The target is the protein with UniProt accession O13800: MNQVTQFSGNSANLMLYWILKSYYSRFDRIMWIDTLGTFNPAALPLPCLEKTMLVRSFDAQGLKDAVDELESNLKSSEDQAYALCIDSFSNPIGLLMAQGNISFAHAFMMTLGRKCRILTRKFRLAVYLSTSLVYIKQLHLSKPALGNSWPFCLDHSYILEDQQHNKCLVHCNQSRKDLLGCSQLFLLLKGSFTHEYLTIDFYNGTPVSVSSKLHVSPSLYHSSTLNSPS

The starting nanobody, numbered sequentially, is: DVQLVESGGGLVQPGGSLRLSCAASGRTFSSYAVGWFRQAPGKEREFIGAISGRGGSDYYAVSEKGRFTISRDNSKNTLYLQMNSLRPEDTAVYYCAAKEYFTAVSYSDYDYWGQGTLVTVSS

The predicted pose of the binder on its target:
């Protein structure tokens, strides 16, 4: 909680659903900003949906307006905990960049990212973002979109690399807490969340299995005995 | 100022569909965030969804699991709520509301309200 976490890749939204499915009891209110039109309410339990506000944002200004609306409803009370999920953050920014004014789009992006980070410091707010990957031909690698300055808006960044047969690898790209090094992985197990290498198999776009090498370092925010914000 | 009148309520069977209308007079919807709320007997008023004044976003409470759709027709100055797969728990008075500035969520005060239209879902 109180952090900005990014998941990058074609399957990044599945991590957003997994986080909410596992941890919605920590939050009193949830906002989901859908910039792709792909939100699937069947992926979440009814108690989670009952505290979720869906926002469909059709351009970069709409994304900003939704974050401003969240800000106007945030309370400084220590009793209210909030989650913001943005699926995807990179799509509307990429469309803005494609209009030709790269400097304006970059400034817009950084201003909005800084606002999200400031809000997580002022309020009991967790922010989860999805972004696309870009392929770097010279390195034969994919890395998160949005360029070299964008990571300064993030506390954590994770890369989901699609594999054959609907599998997905999860890599730690960036972490600002006790979890150093960009090779650490999250374990997608019910009631726990550790930095470990994961292989996620998908069936019809839904995760059906997880395999990992276990390096148990349970986060205080993700233990099976995690206290709900209440 | 804007005046709002809801219509289209009535009795419907479970599993049925109903489309509510909210006609505005006095001013056009294009300068307002506009939305739908409902209030079941003995319960607090509940946000359903809204459309921003600038049209860049729309907002939904997702407990209906995509059964409800909000739209508007600016040429007719009318907001719509399409409700599908209705259940007995959807029985409530449905209200149209408008706010002059961008707002769409249940946390914000709306400035203008209709009188409501009753929807009853019963066999």
């Amino acid at each position: 909680m109180n952090q900005v976490t990014q998941f990058s890749g074609n399957s990044a939204n599945l991590m957003l659903y997994w986080i909410l499915k596992s941890y919605y009891s920590r939050f009193d209110r949830i906002m989901w900003i859908d910039t792709l039109g792909t939100f699937n309410p069947a992926a979440l339990p009814l108690p989670c949906l009952e505290k979720t506000m869906l926002v469909r944002s059709f351009d970069a200004q709409g994304l900003k307006d939704a974050v401003d609306e969240l800000e106007s409803n945030l309370k400084s009370s220590e009793d209210q905990a909030y989650a913001l999920c943005i699926d995807s953050f990179s799509n509307p920014i990429g469309l803005l960049m494609a209009q030709g004014n790269i400097s304006f789009a970059h400034a817009f992006m950084m201003t909005l990212g800084r606002k999200c980070r400031i809000l997580t410091r002022k309020f009991r707010l967790a922010v989860y973002l999805s972004t696309s990957l870009v392929y770097i031909k010279q390195l034969h690698l994919s890395k998160p979109a949005l360029g070299n300055s964008w990571p300064f808006c993030l506390d954590h960044s994770y890369i989901l690399e699609d594999q054959q047969h609907n599998k997905c690898l999860v890599h730690c790209n960036q972490s600002r807490k006790d979890l150093l090094g960009c090779s650490q992985l999250f374990l997608l197990l019910k009631g726990s969340f550790t930095h470990e290498y994961l292989t996620i198999d998908f069936y019809n776009g839904t995760p059906v299995s997880v395999s990992s090498k276990l390096h148990v370092s349970p986060s205080l925010y993700h233990s099976s005995t995690l206290n709900s914000p209440s | 100022d804007v005046q709002l009148v809801e219509s289209g309520g009535g009795l419907v069977q479970p599993g049925g569909s109903l489309r509510l209308s909210c006609a505005a007079s006095g001013r056009t919807f294009s300068s307002y965030a506009v939305g739908w709320f409902r209030q079941a007997p003995g319960k607090e008023r509940e946000f359903i969804g809204a459309i921003s004044g600038r049209g860049g976003s729309d907002y939904y409470a997702v407990s209906e699991k995509g059964r409800f759709t909000i739209s508007r027709d600016n040429s007719k100055n009318t907001l719509y709520l399409q409700m599908n797969s209705l259940r007995p728990e959807d029985t409530a008075v449905y209200y149209c509301a408008a706010k002059e500035y961008f707002t769409a969520v249940s946390y914000s005060d709306y400035d203008y309200w209709g009188q409501g239209t009753l929807v009853t879902v019963s066999s």

All structures and binding outcomes here come from computational prediction, and none is measured.

The first candidate swaps arginine 54 to serine, aspartate 58 to threonine and serine 106 to phenylalanine, and as a result loses predicted affinity. In the starting binder's CDR2, Arg54 forms a salt bridge with target Asp65, and Asp58 forms one with target Arg56. The candidate has no reliable modelled pose, so no single swap can be blamed. The starting sequence remains the working design.

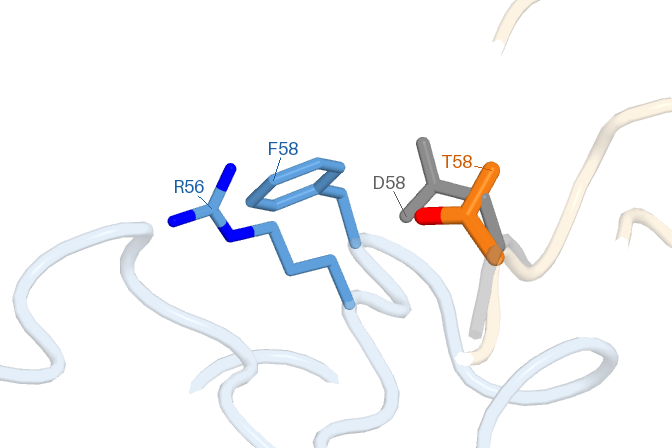
Aspartate 58 to threonine, with the old side chain in gray, the new one in orange and target Arg56 and Phe58 in blue. These views use one predicted model apiece and draw its polar contacts as dashes; the text counts only contacts that most of the models share.

The next candidate swaps tyrosine 107 to aspartate in CDR3. It is predicted to bind about as strongly as the working design, and is not kept. The hydrogen bond and packing with target Arg29 disappear, and the binder shifts. Its Asp58 loses the salt bridge to target Arg56 while its Arg54 gains one to target Asp68, which may offset the losses.

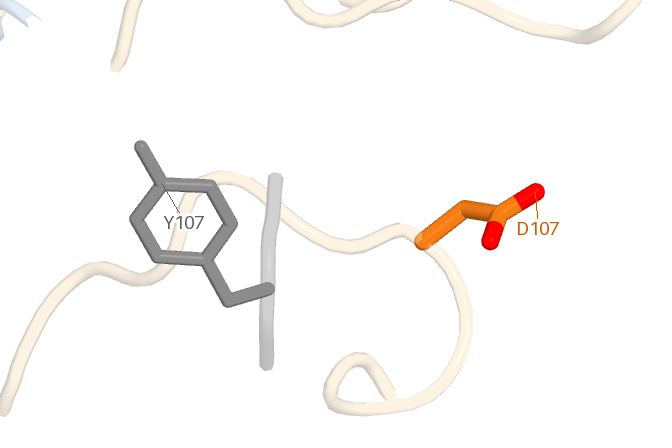
Tyrosine 107 to aspartate, with the old binder laid onto the new pose.

The binder bearing arginine 54 to serine and aspartate 58 to tyrosine outperforms the working design in prediction, and replaces it. Ser54 reaches target Asp65 with a hydrogen bond. Tyr58 keeps the backbone hydrogen bond to target Arg56 and rests against target Phe58, while binder Tyr60 now leans on Arg56. Aromatic packing may repay the lost salt bridges, though neither swap is tested alone.

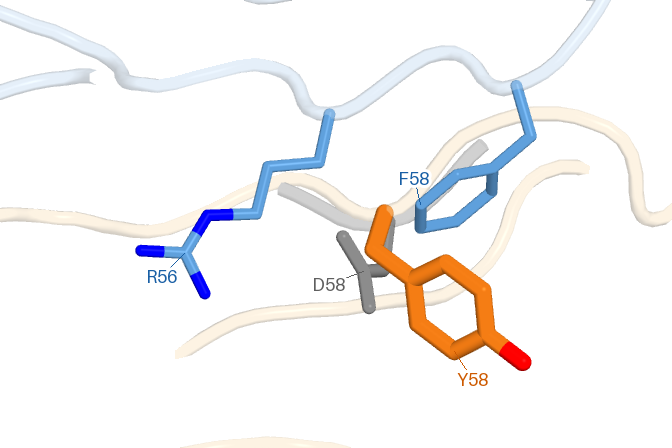
Aspartate 58 to tyrosine, beside target Arg56 and Phe58.

With tyrosine 58 to threonine, valine 105 to isoleucine and serine 108 to glutamate, much predicted affinity is lost. The ring that met target Phe58 is gone, whereas the two CDR3 positions had little or no contact to lose. The model cannot place this binder with confidence, leaving the cause open.

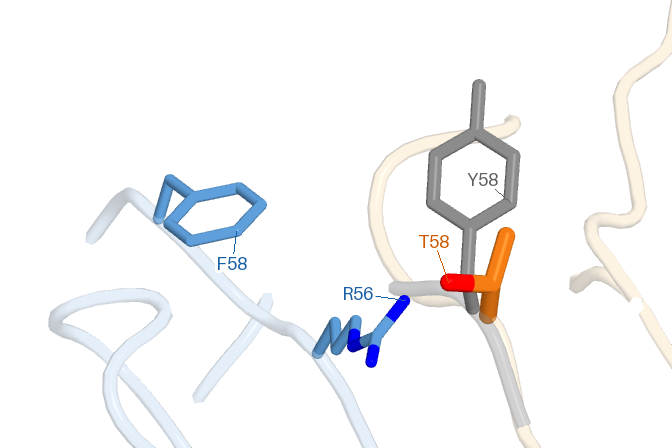
Tyrosine 58 to threonine, beside target Arg56 and Phe58.

Another candidate pairs tyrosine 58 to threonine with alanine 61 to threonine. It is expected to bind far more weakly than the working design. Framework Ala61 only grazes target Thr52 and Met53, and a branched side chain may fit poorly there. With no dependable pose, that effect cannot be separated from the loss of the ring.

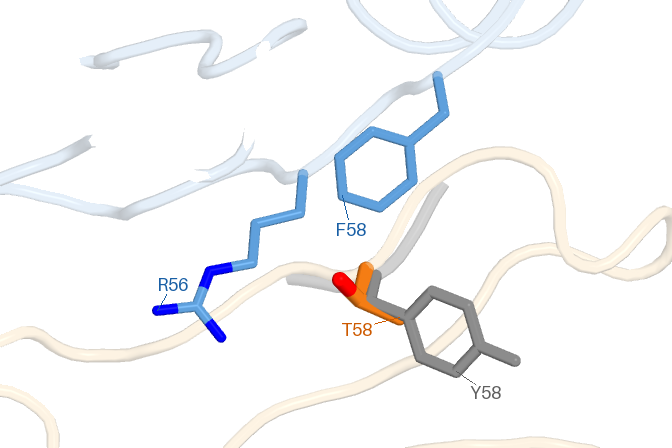
Tyrosine 58 to threonine in this candidate, with target Arg56 and Phe58.

The binder bearing tyrosine 58 to threonine and valine 62 to phenylalanine does slightly better in prediction, and becomes the working design. Framework Phe62 keeps contact with target Leu49 and Leu54, leaves Thr52 and reaches Phe39 and Pro41. Thr58 retains the backbone bond to target Arg56. Wider coverage of this hydrophobic patch may just outweigh the lost contacts with target Phe58 and Asp65.

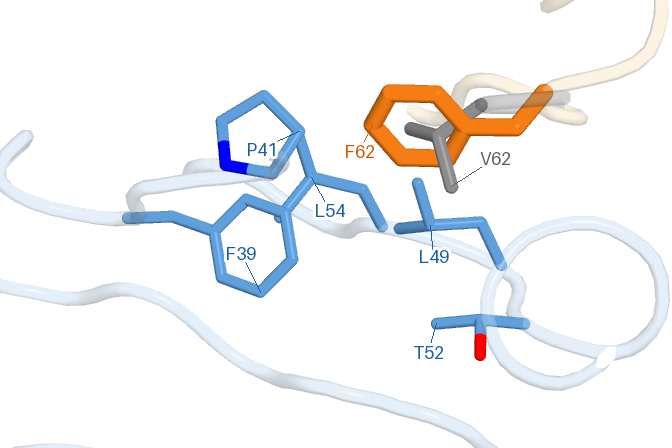
Valine 62 to phenylalanine, among target Phe39, Pro41, Leu49, Thr52 and Leu54.

As a result of swapping phenylalanine 62 to valine and alanine 104 to arginine, computed affinity falls. Val62 stays on the hydrophobic patch but misses target Pro41. In CDR3, Arg104 contacts target Glu69 and Asn73 but brings its positive charge near target Arg29, and binder Val105 lets go of Glu69. Repulsion and lost packing could both contribute.

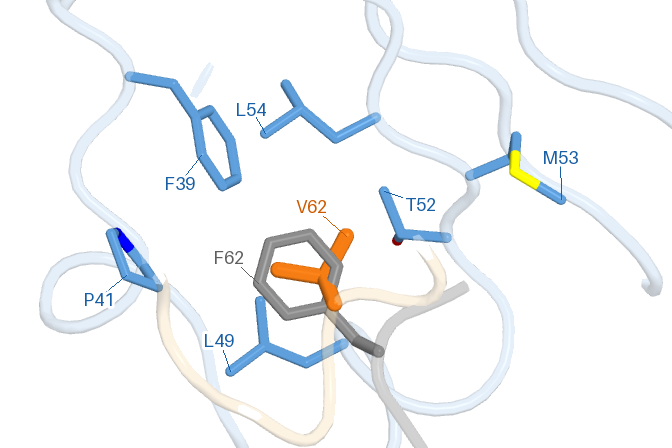
Phenylalanine 62 to valine, among target Phe39, Pro41, Leu49, Thr52, Met53 and Leu54.

The next candidate swaps only phenylalanine 62 to isoleucine. It is predicted to bind far more weakly than the working design. The ring that covered target Phe39, Pro41, Leu49 and Leu54 is removed, and no trustworthy pose emerges. Since the similar valine can occupy this patch, the contacts do not explain so large a drop.

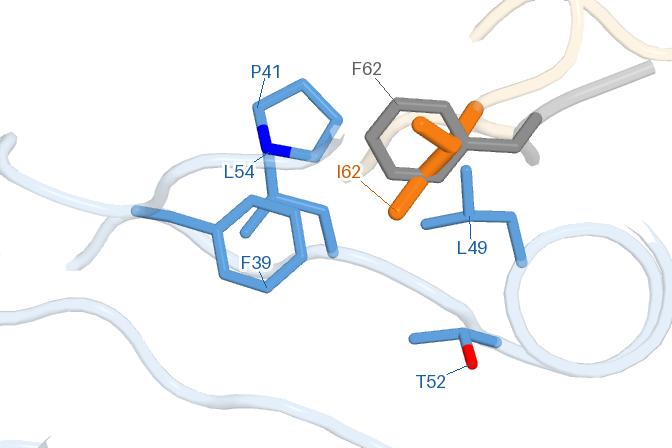
Phenylalanine 62 to isoleucine, among target Phe39, Pro41, Leu49, Thr52 and Leu54.

The binder bearing glycine 56 to isoleucine and tyrosine 59 to arginine, both in CDR2, falls far short of the working design in prediction. Tyr59 lay against target Met53, Val55 and Glu69, and Gly56 skimmed the strand from target Arg56 to Phe58. The new pose is uncertain, but isoleucine may crowd that strand, and arginine may be a poor substitute for a flat ring.

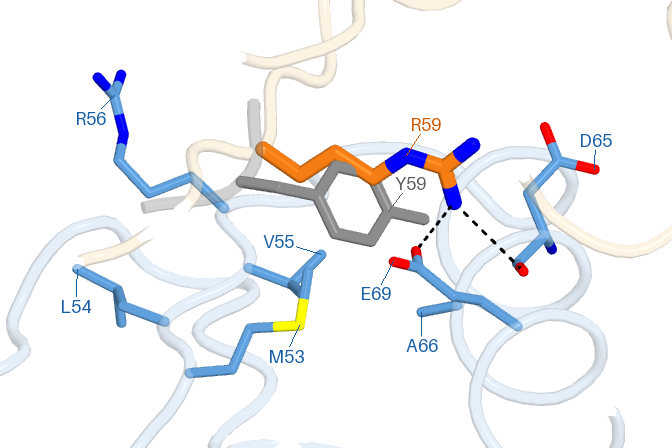
Tyrosine 59 to arginine, near target Met53, Val55, Asp65 and Glu69.

With phenylalanine 62 to valine, threonine 103 to lysine and serine 106 to methionine, predicted affinity is gained, and all three swaps enter the working design. Where Ser106 had no lasting contact, Met106 lies against target Met53 and Glu69, and its backbone hydrogen-bonds to Glu69 and Asn73. Val62 makes a backbone bond to target Thr52, while Lys103 has no stable partner. The contacts suggest a role for methionine, but the swaps are not separated.

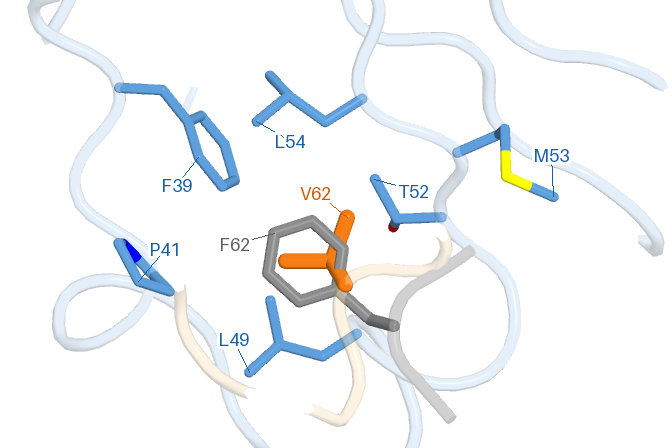
Phenylalanine 62 to valine in this candidate, with target Phe39, Pro41, Leu49, Thr52, Met53 and Leu54.

Another candidate combines lysine 103 to threonine with methionine 106 to tryptophan. Its modelled binding is far weaker than the working design's. Thr103 touches target Ser72, and Trp106 spreads onto target Arg29, Ile30, Met31 and Tyr82. However, the backbone bonds from position 106 vanish, as does the one from binder Val62 to target Thr52. The bulky ring may keep the binder from seating closely.

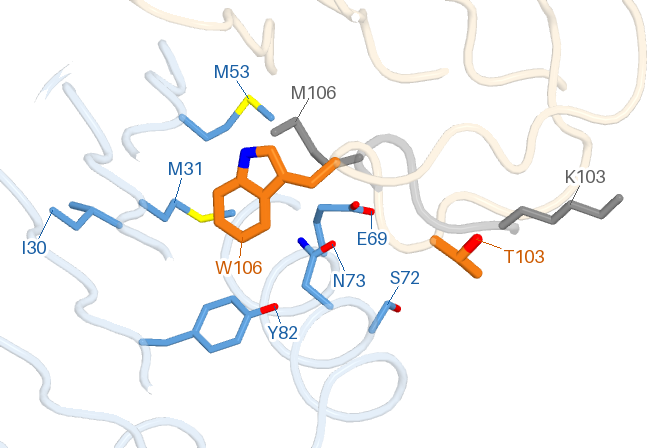
Methionine 106 to tryptophan and lysine 103 to threonine, near target Met31, Met53, Glu69, Ser72, Asn73 and Tyr82.

The binder bearing glycine 56 to asparagine and methionine 106 to phenylalanine is predicted to underperform the working design by a wide margin. A rigid ring replaces the flexible chain against target Met53 and Glu69, and a side chain appears where glycine brushed target Arg56 and Ser57. Either could cause crowding, but the pose is too uncertain to tell.

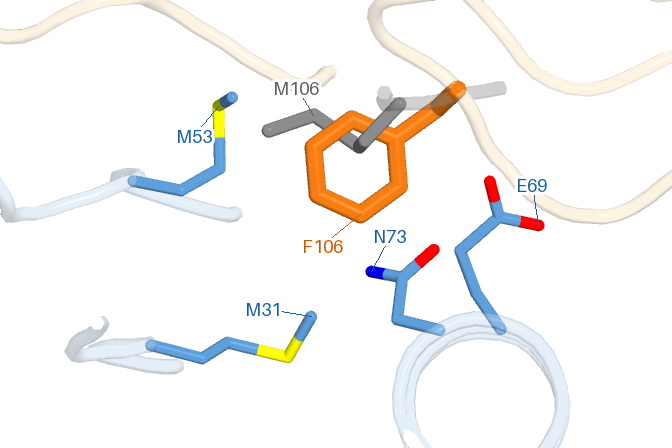
Methionine 106 to phenylalanine, near target Met31, Met53, Glu69 and Asn73.

Swapping lysine 103 to arginine and methionine 106 to serine costs a great deal of predicted affinity. Ser106 still touches target Met53 but loses the packing on Glu69 and the bond to Asn73. Arg103 forms salt bridges with target Asp65 and Asp68, yet sits near the like charge of target Lys64. The new bridges apparently do not make up for these drawbacks.

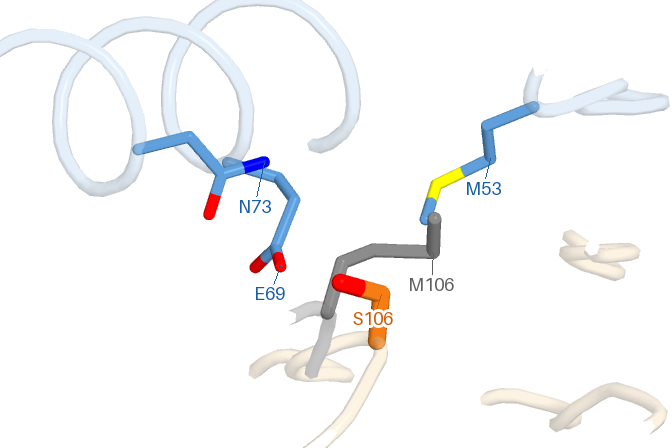
Methionine 106 to serine, near target Met53, Glu69 and Asn73.

The next candidate swaps threonine 58 to glutamate. It is expected to bind more weakly than the working design, and is set aside. Glu58 keeps the backbone bond to target Arg56 and touches target Phe58, but forms no salt bridge. Elsewhere, binder Val62 loses target Phe39 and Met53, and binder Met106 loses its bond to target Glu69, which may outweigh the local gain.

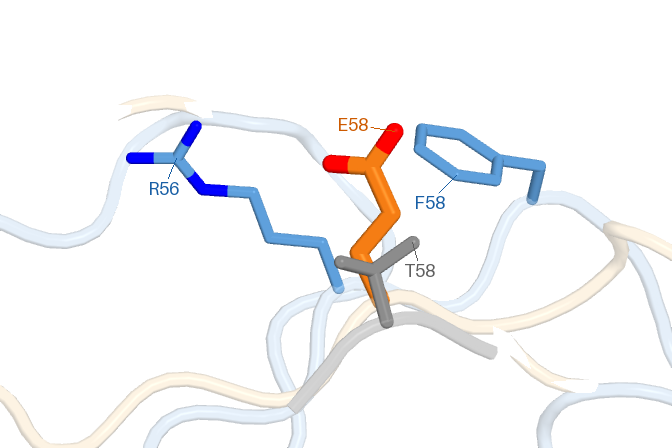
Threonine 58 to glutamate, beside target Arg56 and Phe58.

The best design overall differs from the start at Ser54, Thr58, Lys103 and Met106. It is predicted to bind far better than the start, with moderate confidence in its modelled interface.

Its sequence is: DVQLVESGGGLVQPGGSLRLSCAASGRTFSSYAVGWFRQAPGKEREFIGAISGSGGSTYYAVSEKGRFTISRDNSKNTLYLQMNSLRPEDTAVYYCAAKEYFKAVMYSDYDYWGQGTLVTVSS

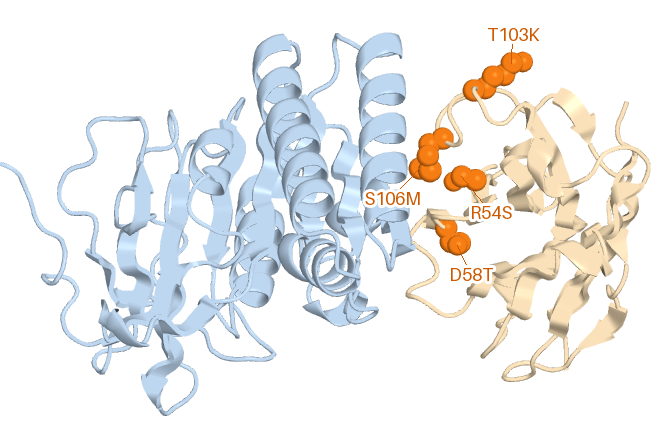
The final complex, with the target in pale blue, the binder in pale orange and side chains that differ from the start as orange spheres.

The predictions favor a binder whose backbone at positions 58, 60 and 62 pairs with the target strand at Arg56, Leu54 and Thr52. Position 62 needs a hydrophobic side chain for the patch around target Phe39 and Leu49: valine or phenylalanine, depending on the other swaps, though not isoleucine in the one setting tried. Threonine or tyrosine can serve at 58, again depending on context. The favored design keeps Gly56 small, Tyr59 against target Val55 and Glu69, and Ser54 hydrogen-bonded to target Asp65. In CDR3, it places a flexible methionine at 106 against target Met53 and Glu69.

The predictions disfavor glutamate at 58. From combined swaps only, they also argue against aromatic rings at 106 and arginines near target Arg29 or Lys64. Extra contacts or salt bridges do not by themselves improve predicted binding.